# Side-chain replacements in a nanobody designed against a HicB-like antitoxin

The starting design was a nanobody modelled against the strands of a HicB-like antitoxin domain-containing protein, with CDR2 reaching a neighbouring helix.

Target: MSLKFTIIYHKESKWYVAFCPDLGVTSQGETLEKAQDNIKEAIELYLEDAPKEEVARFTDTPFVETIEINKV

Starting binder: DVQLVESGGGLVQPGGSLRLSCAYSGSLSISFIMDWYRQAPGKERELVAGITVNLRVGADSTNYADSVKGRFTISRDSAKNTVYLQMNSLKPEDTAVYYCNAGGFEGVKLYKYWGQGTQVTVSS

A model of the two together, with the target as the first chain:
Amino acid sequence: MSLKFTIIYHKESKWYVAFCPDLGVTSQGETLEKAQDNIKEAIELYLEDAPKEEVARFTDTPFVETIEINKV
Amino acid sequence: DVQLVESGGGLVQPGGSLRLSCAYSGSLSISFIMDWYRQAPGKERELVAGITVNLRVGADSTNYADSVKGRFTISRDSAKNTVYLQMNSLKPEDTAVYYCNAGGFEGVKLYKYWGQGTQVTVSS
């Protein structure tokens, strides 16, 4: 069974901050790739003790979009 | 809101050491970031070291800029709500105002809070 998590990235100065809103888990790294590796590791640590019933909820993939609104 | 107060700056000779402190108060999210930035005169502010706290995971992680790896160590005392930057083998190019910065999340938005800074001067 493949588990699916949404990750939101922010570039802060030259570093990247990764946040998993599904779990409330954060990481950061000096490159996007390092931030991706770090958030995956943090999620895996979280999941080591998570009850199976709660984990099963993360098999669906939402469609995610950012839209721009120009306020006049 | 989050309040940040830096301390521990000063004048030190090259090769010396200093420990900066950042005391934080107020509400931070279940995961948050505490970073040290620095800004030398005429330069842009740069990220130096960061610690990421995930309370649900129980382990902090740390990251460093290449220019300070092996010389600087970031750490946290959760009982005192304080983050430290241990700076060893200081060089003149480390001279800057050092800022503590906290990052937390509300929804998917990252909120940043800044301290007022503490001066570090490395000079003969």
């Amino acid at each position: 069974m493949s588990l699916k998590f949404t990750i939101i990235y922010h570039k802060e100065s030259k570093w990247y901050v990764a946040f998993c809103p599904d779990l409330g888990v954060t990481s950061q790294g000096e490159t996007l790739e390092k931030a991706q590796d770090n958030i995956k590791e943090a999620i895996e640590l979280y999941l080591e003790d998570a009850p199976k019933e709660e984990v099963a909820r993360f098999t669906d993939t939402p469609f995610v979009e950012t839209i721009e609104i120009n306020k006049v | 809101d989050v309040q940040l107060v830096e301390s521990g700056g000063g004048l030190v000779q090259p090769g010396g050491s200093l420990r900066l402190s950042c005391a934080y108060s107020g509400s931070l999210s279940i995961s948050f970031i505490m970073d040290w930035y620095r800004q030398a005169p005429g330069k842009e502010r740069e990220l130096v070291a960061g610690i990421t706290v995930n309370l649900r995971v129980g382990a902090d992680s740390t990251n460093y800029a290449d220019s300070v790896k092996g010389r600087f160590t970031i750490s946290r005392d959760s009982a005192k709500n304080t983050v430290y930057l241990q700076m060893n083998s200081l060089k003149p190019e480390d001279t800057a105002v050092y800022y503590c910065n906290a990052g937390g999340f509300e929804g998917v938005k990252l909120y940043k809070y800044w301290g007022q800074g503490t001066q570090v001067t490395v000079s003969s």

In sequential numbering, binder Ser31, Ile33, Asp35, Thr52 and Asn54 lay along the target's Gly24–Gln28 strand. CDR3 covered the target's His10, Val17 and Phe19, while framework residues rested on its Trp15.

All structures and outcomes were computed, not measured, with each effect judged by comparing predicted interfaces. Each round altered the best binder so far, called the reference.

1. Ser31Tyr/Gly50Val greatly decreased predicted affinity. Binder Ser31 had hydrogen-bonded to the target's Gly24 backbone and Thr26, while binder Gly50 grazed target Trp15 and Gln28. The variant could not be placed reliably, so crowding by either larger side chain remained an inference.

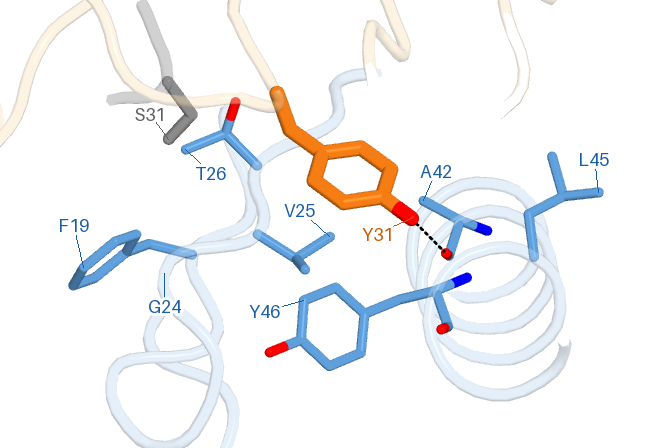
Binder Ser31Tyr near target Gly24, Val25 and Thr26, with the old side chain gray, the new one orange and target residues blue. Here and below, any dashes link polar atoms that lie close in one sampled model; the text follows the consensus of the predictions, so the two can differ.

2. Asn54Arg/Lys112Ser gave a poorer predicted binder. Binder Asn54 had touched target Val25 and hydrogen-bonded to the target's Thr26 backbone, whereas binder Lys112 only brushed target Glu12. Arginine may have been too long to fit against the strand, but no dependable pose emerged.

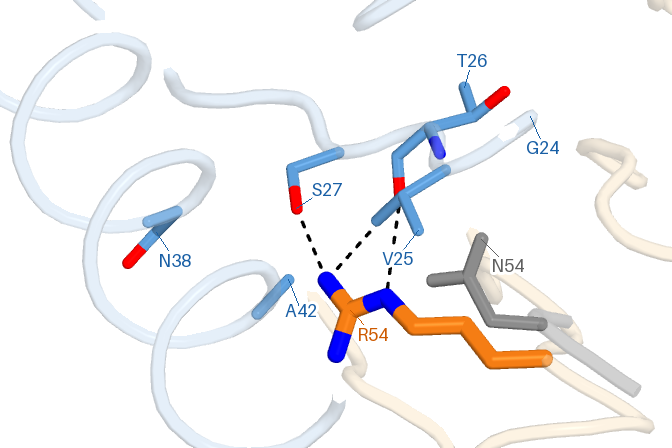
Asn54Arg near target Val25, Thr26 and Ala42.

3. With Gly50Glu/Phe105Ser, predicted affinity decreased sharply. The binder's Phe105 ring had covered target His10, Val17, Phe19 and Thr26. Serine probably left this largely nonpolar patch exposed, and glutamate may have put a charge in a cramped space, although the variant's placement was uncertain.

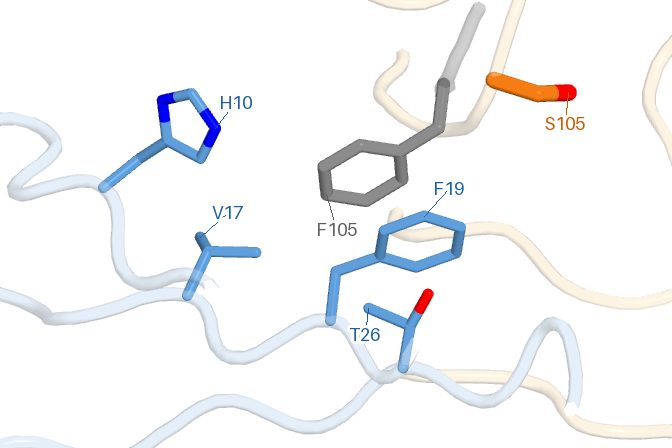
Phe105Ser, laid onto the earlier design's pose, with target His10, Val17, Phe19 and Thr26.

4. Gly50Met/Asn54Asp decreased predicted affinity. Unlike asparagine, aspartate cannot donate a side-chain hydrogen bond, which may have cost the link to the target's Thr26 backbone. Methionine also added bulk near target Trp15 and Gln28. The new contacts could not be established.

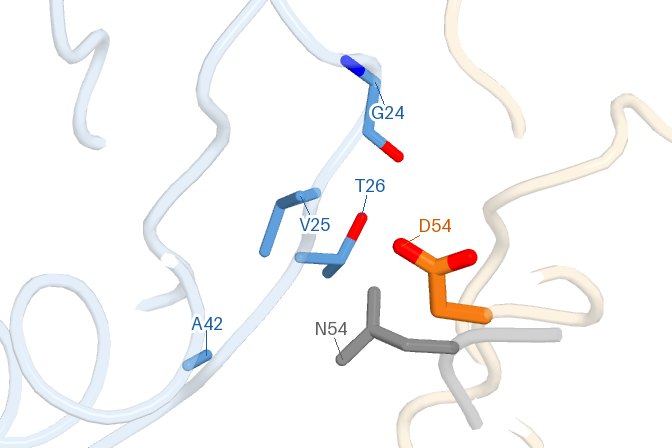
Asn54Asp beside target Gly24, Val25 and Thr26.

5. Gly103Lys increased predicted affinity, and the variant became the reference. Glycine had made no lasting target contact, but lysine lay against target Glu12, which also gained a salt bridge to binder Lys112. Extra positive charge beside this acid plausibly outweighed the loss of binder Val108's backbone hydrogen bond to target His10 and binder Leu110's contact with target Val17.

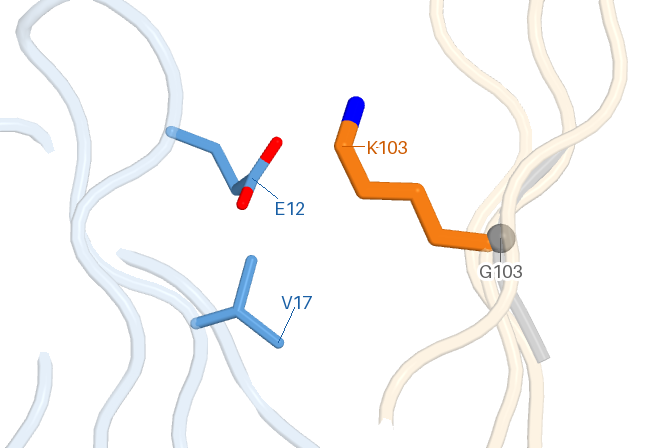
Gly103Lys with target Glu12 and Val17.

6. The Ile33Phe/Val57Gly variant was a much poorer predicted binder. Binder Ile33 had sat on target Val17, Thr26 and Gln28, and binder Val57 on the target helix at Leu45 and Tyr46. No reliable pose was found. The ring may have overfilled the first site while glycine emptied the second.

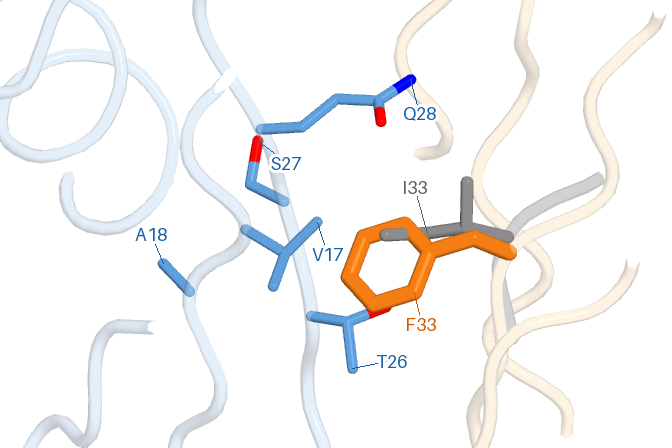
Ile33Phe among target Val17, Thr26 and Gln28.

7. Ile33Met/Arg56Leu greatly decreased predicted affinity. In the reference, binder Arg56 leaned on target Tyr46 and hydrogen-bonded to the target's Leu23 backbone. A leucine side chain cannot form that bond, and flexible methionine may have fitted the strands less well than branched isoleucine. The new arrangement was unresolved.

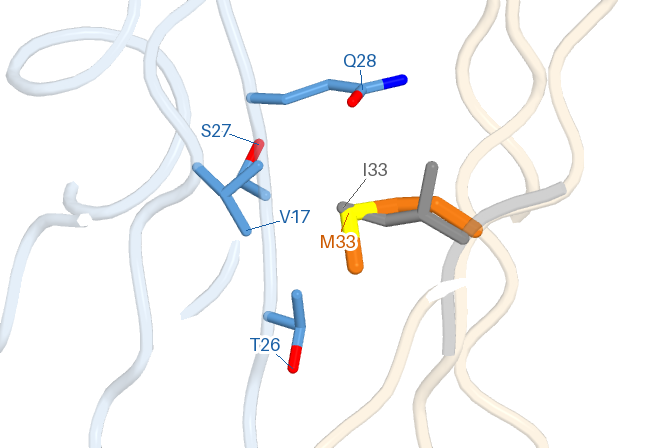
Ile33Met near target Val17, Thr26 and Gln28.

8. Leu110Pro produced a far poorer predicted binder. Leucine had rested against target His10 and Glu12. Proline has less reach and restricts the backbone, so it may have distorted CDR3, though the pose was too uncertain to show this.

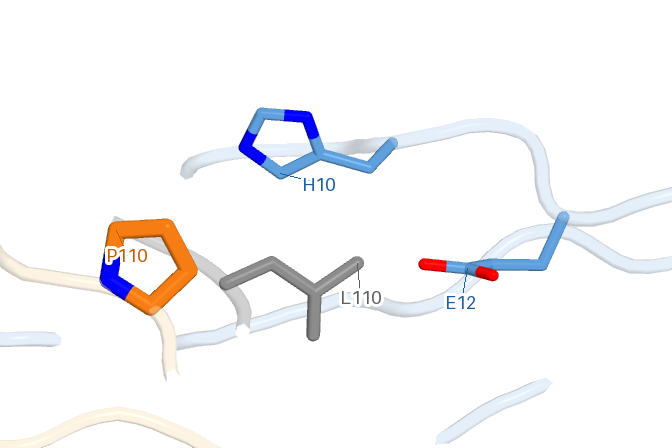
Leu110Pro beside target His10 and Glu12.

9. With Leu110Val, predicted affinity decreased. Valine still touched target His10 but no longer reached target Glu12. Hydrogen bonds gained from binder Asn63 to target Gln28 and from binder Val108 to target His10 did not compensate, suggesting that leucine's length mattered.

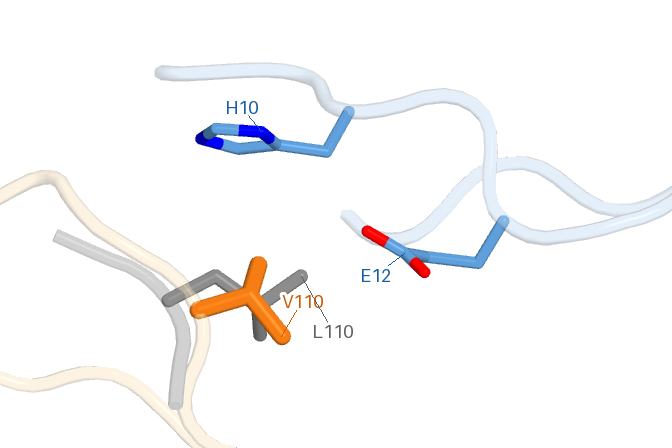
Leu110Val with target His10 and Glu12.

10. Asn54Gln/Phe105Tyr gave a poorer predicted binder. Tyrosine kept the contacts with target Val17 and Phe19, reached target Ile8 and hydrogen-bonded to target His10. Glutamine retained the bond to the target's Thr26 backbone but lost the packing on that strand. Binder Ile30 and Ser31 also lost their links to target Gly24, and binder Val57 left target Tyr46. The longer amide may have displaced CDR1 and CDR2, but this round could not separate the replacements.

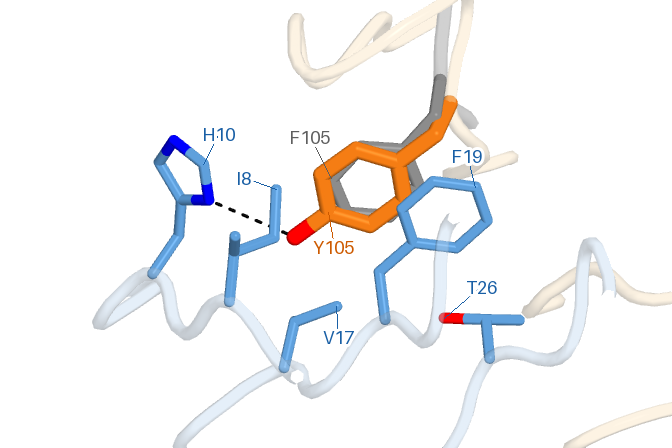
Phe105Tyr among target Ile8, His10, Val17 and Phe19.

11. Asp35Tyr/Gly107Ile sharply decreased predicted affinity. Binder Asp35 had hydrogen-bonded to target Gln28, and binder Gly107 had skimmed target Phe19. Either bulky replacement could have caused crowding, and losing glycine could have strained CDR3, but the variant had no trustworthy pose.

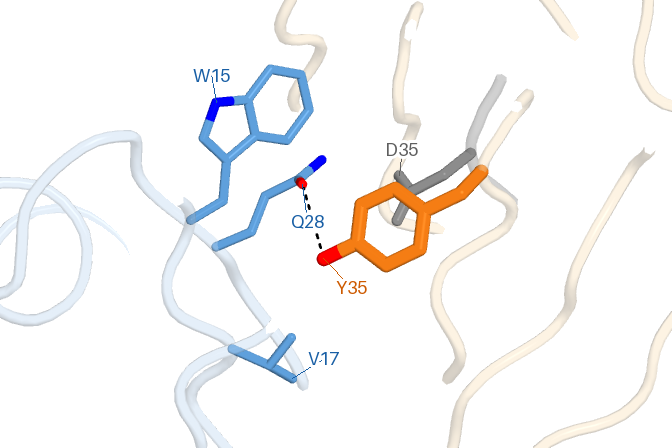
Asp35Tyr near target Trp15, Val17 and Gln28.

12. The Asp35Glu variant was a poorer predicted binder. Glutamate kept the charge but lost the hydrogen bond to target Gln28, which bonded to binder Thr52 and Asn63 instead. Aspartate's shorter reach therefore appeared to matter, beyond its charge.

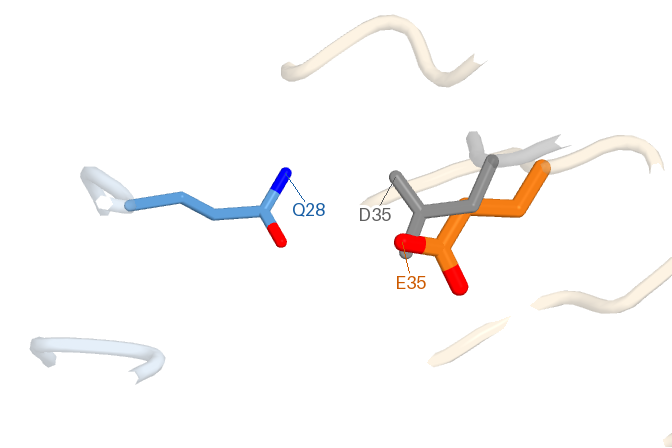
Asp35Glu beside target Gln28.

13. After Arg56Phe/Lys103Arg, predicted affinity decreased greatly. Phenylalanine could not reproduce arginine's side-chain hydrogen bond to the target's Leu23 backbone. Binder Arg103 kept the charge that had faced target Glu12, but in a broader group. The complex was poorly defined, and neither replacement could be singled out.

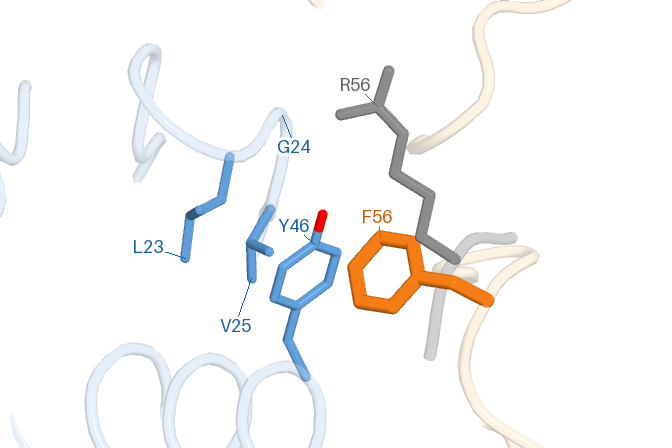
Arg56Phe near target Leu23 and Tyr46.

14. Ile30Leu/Phe105Ile yielded a much poorer predicted binder. Binder Ile30 had touched target Gly24, and binder Phe105 had lain on target Val17 and Phe19. The new contacts were uncertain. As in round 3, losing the flat aromatic ring was a plausible cause, though again it was not the only change.

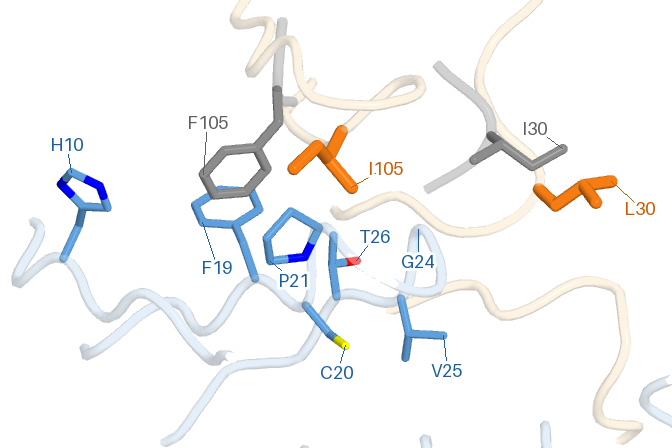
Phe105Ile and Ile30Leu with target His10, Phe19, Gly24 and Thr26.

15. Thr52Val/Gly104Gln gave a better predicted binder, which became the reference. Threonine had touched target Thr26, whereas the similarly sized, nonpolar valine lay along target Thr26, Ser27 and Gln28. Binder Ser31 gained a hydrogen bond to the target's Thr26 backbone, and the binder's Tyr64 backbone gained one to target Glu30, although some packing on target Pro21, Gly24 and Val25 was lost. Binder position 104 made no persistent target contact before or after, but could have contributed through loop shape.

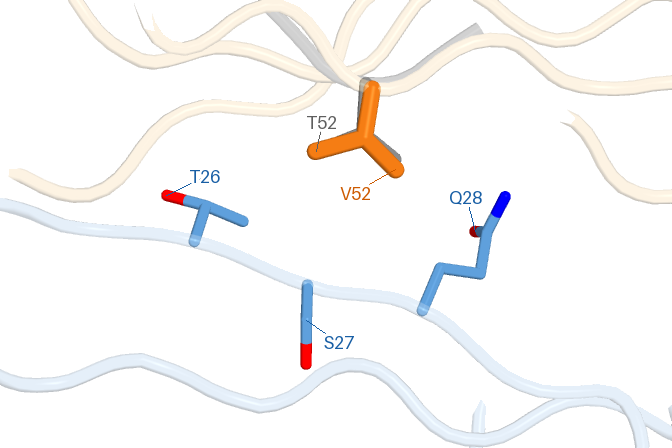
Thr52Val along target Thr26, Ser27 and Gln28.

16. Met34Ile/Phe105Tyr increased predicted affinity, and both replacements were kept. Tyrosine preserved the ring's contacts with target His10, Val17 and Phe19 and added a hydrogen bond to that histidine. Binder Ile30 regained target Gly24 and binder Lys112 settled against target Glu12, while polar links to target Thr26, Glu30 and Glu54 were lost. Binder position 34 stayed off the target, so any effect was presumably indirect. The contrast with round 10 suggested that tyrosine's outcome depended on the accompanying changes.

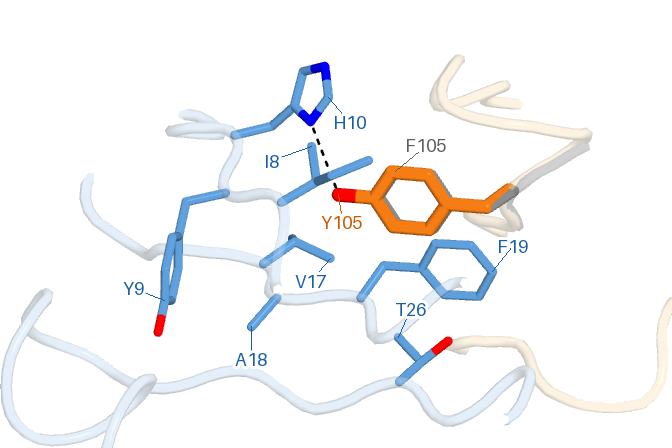
Phe105Tyr with target His10, Val17 and Phe19.

The best design overall carried Met34Ile/Thr52Val/Gly103Lys/Gly104Gln/Phe105Tyr. It was a far better predicted binder than the start, with an interface modelled at moderate confidence.

Final binder: DVQLVESGGGLVQPGGSLRLSCAYSGSLSISFIIDWYRQAPGKERELVAGIVVNLRVGADSTNYADSVKGRFTISRDSAKNTVYLQMNSLKPEDTAVYYCNAKQYEGVKLYKYWGQGTQVTVSS

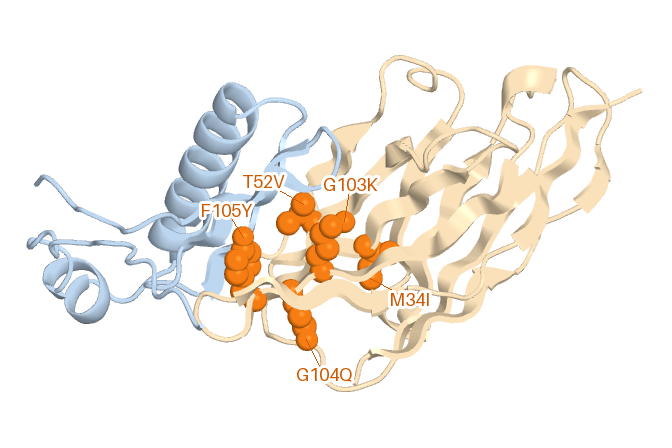
The final complex, with the target pale blue, the binder pale orange and side chains that differ from the start as orange spheres.

Along the target's Gly24–Gln28 strand, the predictions favored compact binder side chains: Ser31, Asp35 and Asn54 for hydrogen bonds, and branched Ile33 and Val52 for packing. Over the target's His10, Val17 and Phe19, they favored an aromatic ring at binder position 105, ultimately tyrosine. Around target Glu12, they favored the positive charge of binder Lys103 and Lys112 and the reach of binder Leu110. Binder Arg56 and Val57 covered the target helix.

The predictions disfavored lengthening binder Asp35 or exchanging binder Leu110 for valine or proline. Added bulk at binder positions 31, 33, 50, 54 or 107, and removal of the arginine at 56 or the ring at 105, also accompanied lower predicted affinity, though only in paired replacements whose individual effects remained uncertain.